The starting design was an 85-residue minibinder that laid its second and third helices across a PAS domain-containing protein from Actinomycetota.

Target sequence: MAQNGQQPLPLIMMRELADNVATPLFLVDREGVLVYYNEAAEVLLGLRFVDAGSLTADQWSERWAAEDVEGNPLPNDQRPIAVAMRERRPTHRPMNLLNGDGSKRTIEVTAFPLLARADEVVGAVAIFWEHAGAG

Starting binder sequence: EEDFEGLTIEELAELVKEAIDAAKDIDDEIKEEIKEFVENLGDWFEEIFEDLKGRGKPGKHEAPNVKPVFKEIFAIVYRRLRRFQ

Predicted structure:
Amino acid sequence: MAQNGQQPLPLIMMRELADNVATPLFLVDREGVLVYYNEAAEVLLGLRFVDAGSLTADQWSERWAAEDVEGNPLPNDQRPIAVAMRERRPTHRPMNLLNGDGSKRTIEVTAFPLLARADEVVGAVAIFWEHAGAG
Amino acid sequence: EEDFEGLTIEELAELVKEAIDAAKDIDDEIKEEIKEFVENLGDWFEEIFEDLKGRGKPGKHEAPNVKPVFKEIFAIVYRRLRRFQ
Repeated sequence: MAQNGQQPLPLIMMRELADNVATPLFLVDREGVLVYYNEAAEVLLGLRFVDAGSLTADQWSERWAAEDVEGNPLPNDQRPIAVAMRERRPTHRPMNLLNGDGSKRTIEVTAFPLLARADEVVGAVAIFWEHAGAG
Repeated sequence: EEDFEGLTIEELAELVKEAIDAAKDIDDEIKEEIKEFVENLGDWFEEIFEDLKGRGKPGKHEAPNVKPVFKEIFAIVYRRLRRFQ
């Protein structure tokens, strides 16, 4: 019995719909490995997904550093995706996103886990956007 | 076509579940998995929305973008499912 279980259905469905969502969307699997981010996210992240590819949580956290809004580094285990997966519930916070060129954007991030049967976490989603004043 | 603008997330989730039931070329087990996916998203929206209400001052910035995003997600799922009717 071979599963088509390289990815669970909630992860497959979110991946499929992400291209049609106008809001920046970032999707990881149960190990925090980057699965996809959509075109709207490419604008804020400054890198096309096709050029980034699959990145571990440590890799994408290093590529796009995060700070709280006061400028303090946000530890990887306090990033919204990590919190949502660990606590198995959604979380929302503002934070600063840093690109490799030193530019900084203040964004709002809402992250939530993707669940399969028996409340098994199979991945997580972050949706994010700049504050209204940034357009 | 229906205008989703006036629907609550709960109402839109019900429309999606009706579309799942009406789909013809989807296995029953897959239909149940899609329903569970939709229900979990609805539950997450409710939890996020309640959390943001508790934080924010009315009319500032905290809530405006979460509800439309979830409505967009449900609308996309609905439109995709209609292709199977």

All structures and changes in binding described here were computed, and none was checked by experiment.

On the binder's second helix, Phe37 nestled among target Pro10, Met13, Met14 and Leu17, while Leu41, Trp44 and Ile48 covered the surface around target Pro90, Thr110 and Phe112. The third helix ran from target Trp129, past Phe112, to Glu16 and Asn20. Each mutant was made from the running best, initially this design, and compared with it.

Changing binder glutamate 29 to aspartate left predicted binding about the same. The glutamate had only grazed target Arg117, whereas the aspartate made a backbone hydrogen bond to it. Elsewhere, binder Pro64 met target Trp129, but binder Arg80 lost its salt bridge to target Glu16. These changes may have cancelled, and the substitution was not kept.

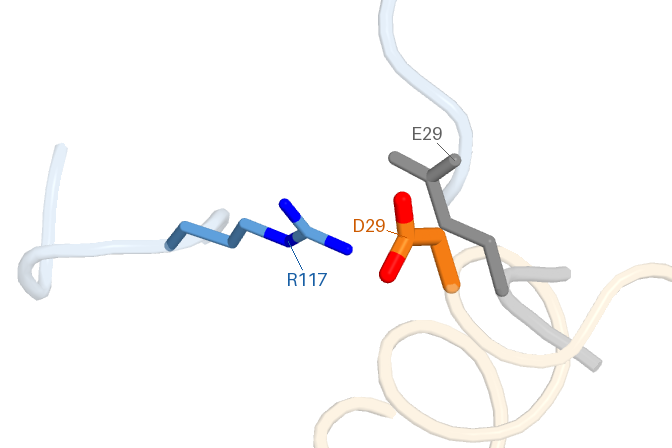
Glutamate 29 to aspartate beside target Arg117, with the old side chain gray, the new one orange and the target blue. Only one of the repeated predictions is pictured each time, with dashes for its possible hydrogen bonds; only those that persist from model to model count as bonds in the text.

A mutant combining phenylalanine 37 to leucine with histidine 61 to leucine was a far poorer predicted binder. Leu37 still touched target Pro10 and Met13 but no longer reached Met14 or Leu17. Leu61 gained contacts with target His92 and Glu108. An underfilled hydrophobic patch at position 37 seemed the likelier cause, although neither substitution was tried alone.

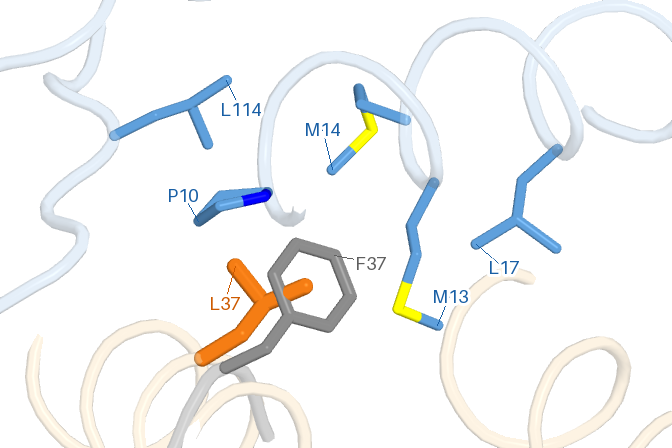
Phenylalanine 37 to leucine among target Pro10, Met13, Met14 and Leu17.

Glutamate 47 to proline, together with isoleucine 48 to leucine, was predicted to be severely damaging. Position 47 lost its salt bridge to target Arg89 and its contact with Pro90, while Leu48 retained target Pro90 and Thr110. Proline lacks the backbone amide hydrogen that a helix relies on, so it may also have distorted the second helix.

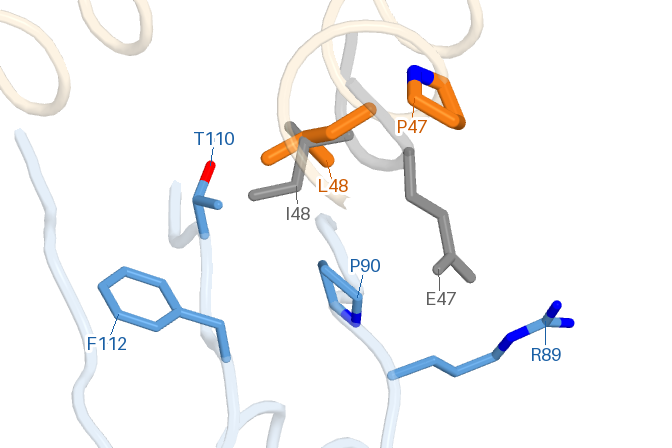
Glutamate 47 to proline and isoleucine 48 to leucine near target Arg89, Pro90 and Thr110.

On the third helix, isoleucine 76 to valine was predicted to be tolerated, with no clear gain. Shorter by one carbon, valine stayed against target Asn20 but let go of Leu17, suggesting that this particular contact mattered little. The starting design remained the running best.

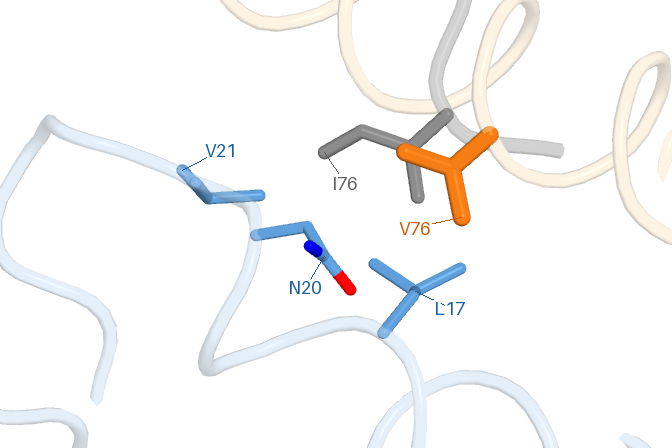
Isoleucine 76 to valine beside target Leu17, Asn20 and Val21.

With glutamate 36 to glutamine and phenylalanine 70 to asparagine, predicted binding was much weaker. Glu36 had merely brushed target Ala116 and Arg117, whereas Phe70 had rested against target Phe112. The mutant could not be placed reliably on the target, so its contacts were unknown, but loss of that aromatic pairing was a plausible cause.

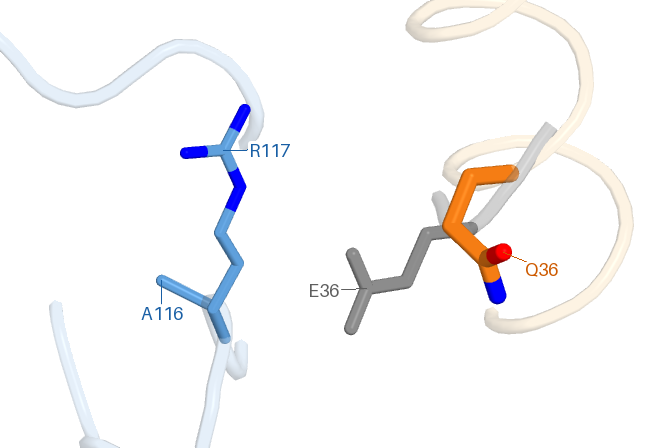
Glutamate 36 to glutamine near target Ala116 and Arg117.

The substitution of asparagine 65 to isoleucine made little difference to predicted binding and was not retained. Both side chains lay against target Trp129. Binder Glu62 gained contacts with target Trp129 and Glu108, though bringing two negative charges together may have offset any benefit.

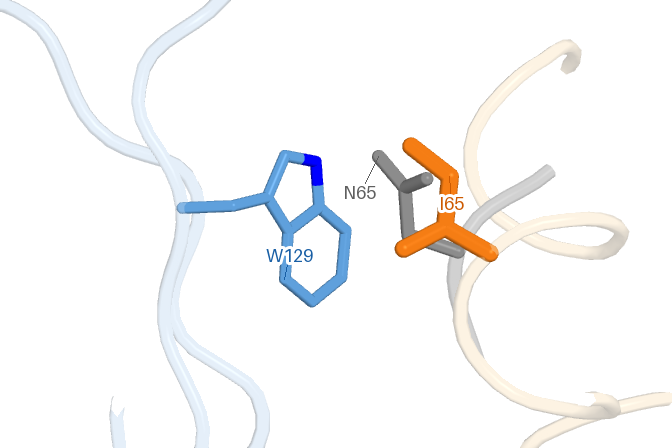
Asparagine 65 to isoleucine against target Trp129.

Changing glutamate 33 to phenylalanine produced a much poorer predicted binder. The glutamate had touched only target Leu9, and the ring added Pro10 and Met13. However, binder Phe37 lost its own contact with Pro10, and binder Arg80 lost its hydrogen bond to target Asn20. The new ring may have crowded a neighbour that already served this patch well.

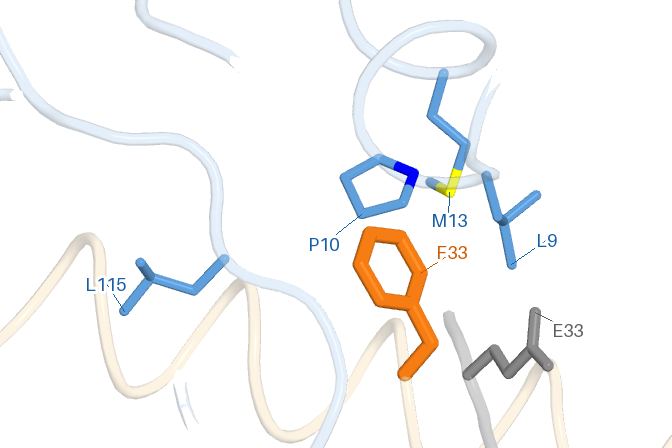
Glutamate 33 to phenylalanine near target Leu9, Pro10 and Met13.

Glutamate 29 to methionine, paired with tryptophan 44 to asparagine, was predicted to be advantageous. Met29 made no lasting target contact. Trp44 had spread over target Arg89, Pro90, Phe112, Pro113 and Leu115, whereas Asn44 kept only the Phe112 contact and the hydrogen bond to the Pro113 backbone. Binder Asn40 gained a hydrogen bond to the backbone of target Leu115. A smaller donor perhaps let the helix settle against this strand, though neither substitution was isolated. Both entered the running best.

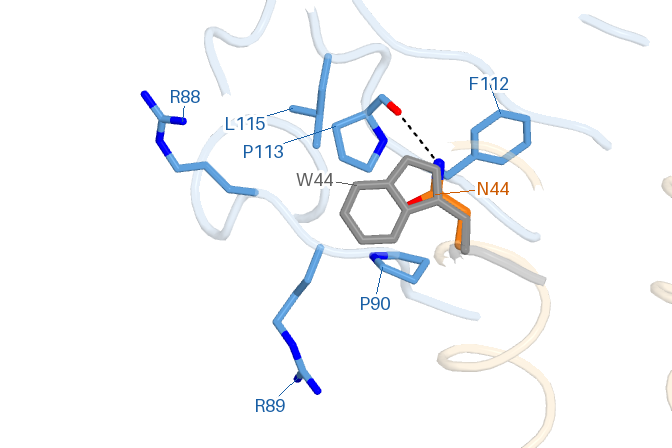
Tryptophan 44 to asparagine near target Arg89, Pro90, Phe112, Pro113 and Leu115.

On that background, asparagine 65 to arginine made predicted binding stronger. Arginine maintained the contact with target Trp129, and binder Glu62 gained a hydrogen bond to the same tryptophan. A positive side chain can lie favorably over an aromatic ring and might also orient Glu62, offering what neutral asparagine and isoleucine could not. This mutant became the running best.

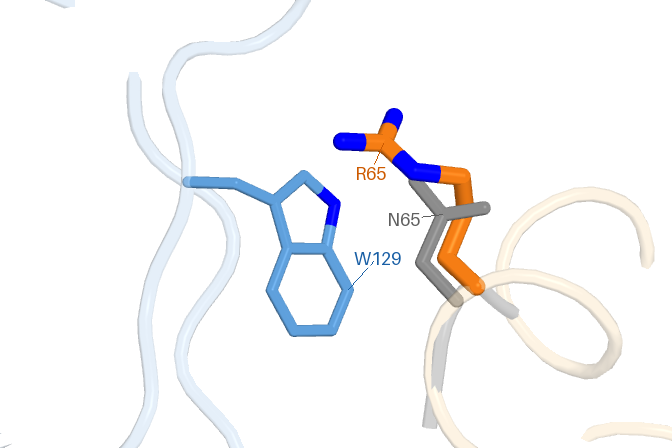
Asparagine 65 to arginine against target Trp129.

Made alone, isoleucine 48 to leucine weakened predicted binding. In the running best, Ile48 touched target Pro90, Thr91, His92 and Thr110. Leucine lost His92, and binder Glu62 lost both its contact with target Glu108 and its hydrogen bond to Trp129. Because the two side chains are isomers, the position of the branch probably mattered.

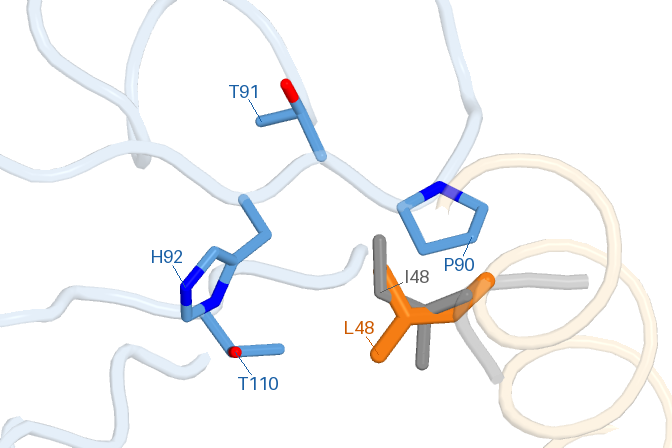
Isoleucine 48 to leucine among target Pro90, Thr91, His92 and Thr110.

The mutant carrying asparagine 44 to phenylalanine and arginine 55 to serine was a poorer predicted binder. Phe44 covered more of the target, but its ring could not hydrogen-bond to the target's Pro113 backbone. Ser55, in a binder loop, gave up arginine's bond to the backbone of target His92, and the bond from binder Asn40 to target Leu115 also vanished. Extra nonpolar contact apparently did not repay these losses.

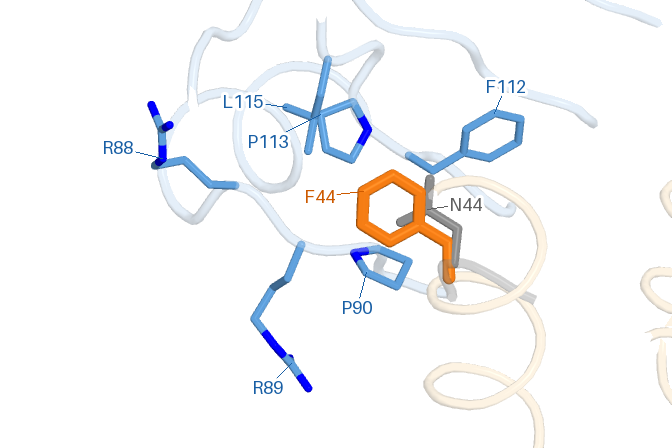
Asparagine 44 to phenylalanine near target Pro90, Phe112, Pro113 and Leu115.

Glutamate 33 to arginine with leucine 52 to phenylalanine was predicted to be damaging. Arg33 still touched target Leu9 but put a positive charge near target Arg117. Phe52 kept the contact with target His92, while binder Ile48 lost both that residue and Thr91. Repulsion, crowding or both may have outweighed new contacts from binder Val66 to target Thr110 and Ile127.

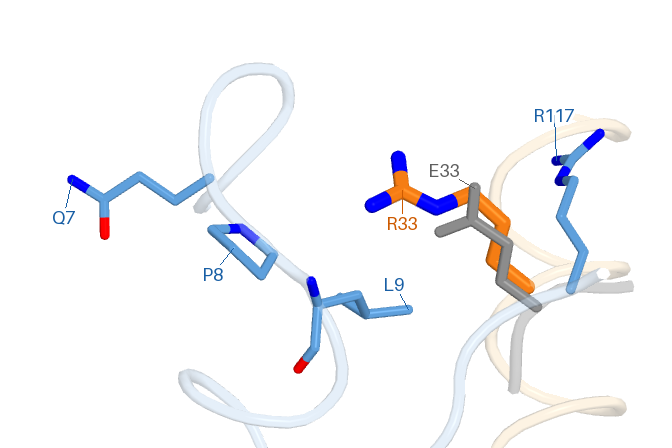
Glutamate 33 to arginine near target Leu9 and Arg117.

When glutamate 33 to arginine was instead combined with asparagine 40 to arginine, predicted binding was far weaker. Arg33 remained on target Leu9. Arg40 lay against target Leu115, hydrogen-bonded to the Ala116 backbone and formed a salt bridge with Asp119, but lacked asparagine's bond to the Leu115 backbone. That loss may have contributed, yet the contacts did not explain so large a decline.

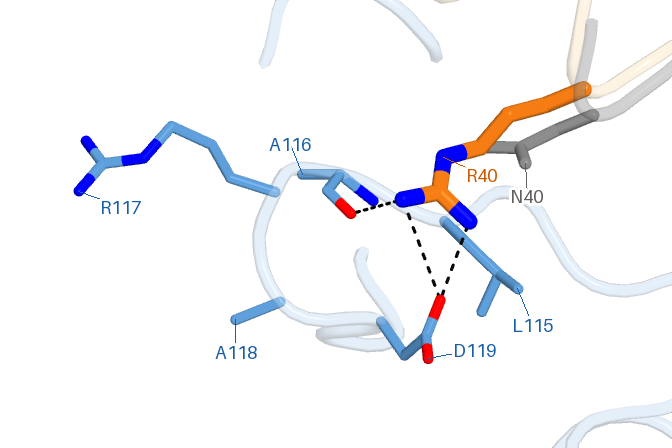
Asparagine 40 to arginine beside target Leu115, Ala116 and Asp119.

Pairing isoleucine 48 to leucine with isoleucine 73 to leucine gave a poorer predicted binder. Leu48 lost target Thr91 and His92, while Leu73 kept target Leu17 and added Met14. The result resembled that of Leu48 alone, suggesting that the added contact provided no rescue.

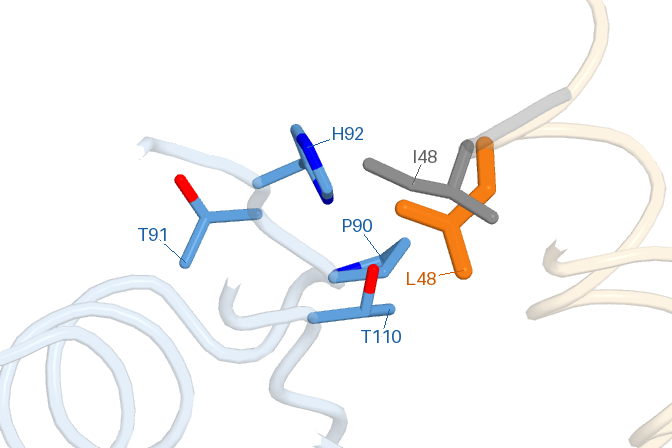
Isoleucine 48 to leucine near target Pro90, Thr91, His92 and Thr110.

Asparagine 44 to aspartate was predicted to be highly damaging. Aspartate touched target Pro90 and Phe112 but lost the hydrogen bond to the Pro113 backbone. Binder Ile48 and Arg55 also lost their hold on target His92, as did the Glu62 hydrogen bond on target Trp129. Tryptophan and asparagine can both donate a hydrogen to a backbone carbonyl, whereas charged aspartate cannot and was probably repelled.

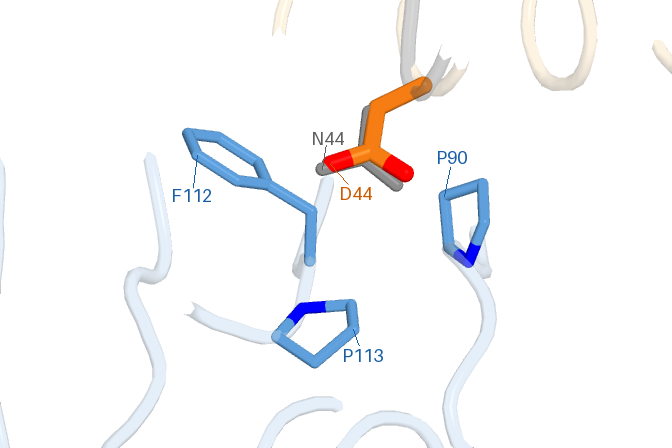
Asparagine 44 to aspartate beside target Pro90, Phe112 and Pro113.

Glutamate 14 to aspartate with valine 66 to threonine led to weaker predicted binding. Position 14, on the first helix, had no persistent target contact in either form. Thr66 left target Trp129 to hydrogen-bond with Thr110, and binder Glu62 lost its bond to Trp129. Loosening around the tryptophan was a likely cause, although an effect of Asp14 on the fold could not be excluded.

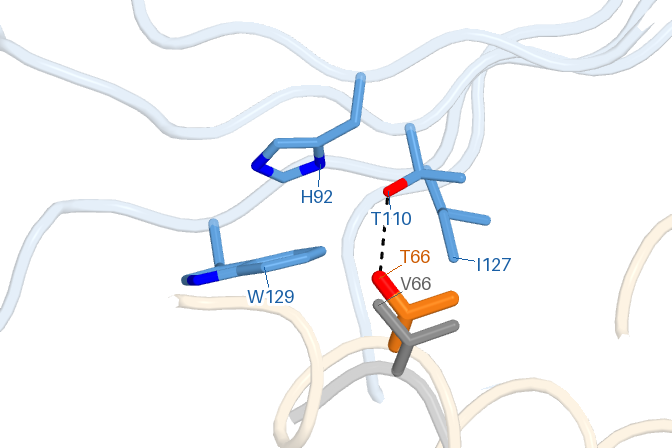
Valine 66 to threonine near target Thr110, Ile127 and Trp129.

The best design overall carried glutamate 29 to methionine, tryptophan 44 to asparagine and asparagine 65 to arginine. It was a better predicted binder than the starting design, and its interface was modelled with confidence.

Final binder sequence: EEDFEGLTIEELAELVKEAIDAAKDIDDMIKEEIKEFVENLGDNFEEIFEDLKGRGKPGKHEAPRVKPVFKEIFAIVYRRLRRFQ

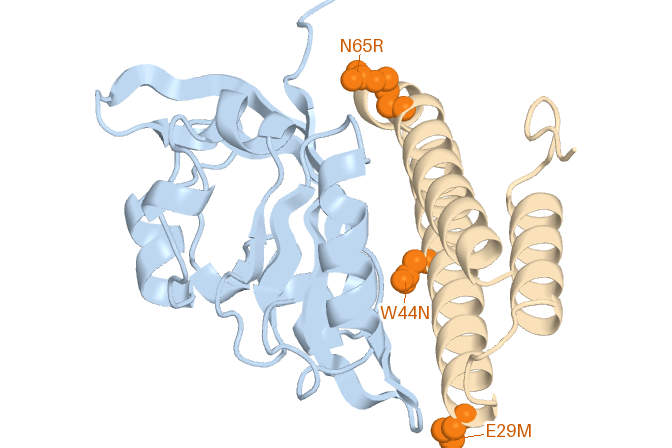
The final complex, with the target pale blue, the binder pale orange and the substituted side chains as orange spheres.

For this target, the predictions favored a well-fitted hydrophobic centre, with an aromatic ring at binder position 37 against target Pro10, Met13 and Met14, another at 70 against target Phe112, and isoleucine at 48 between target Pro90, His92 and Thr110. Of these, only position 48 was tested alone. Around that centre they favored hydrogen-bond donors facing the target backbone, namely asparagine at 44 for Pro113 and, less certainly, asparagine at 40 for Leu115 and arginine at 55 for His92. Target Trp129 was best served by arginine at 65, probably with valine at 66, and target Arg89 appeared to suit glutamate at 47.

The predictions argued against a negative charge at binder position 44, leucine at 48 and a bulky ring at 33. Paired substitutions also cast doubt on arginine at 33 or 40, proline within the second helix and polar residues at 66 or 70. Adding contacts was seldom enough in these models, particularly when it cost a backbone hydrogen bond or a neighbour's fit.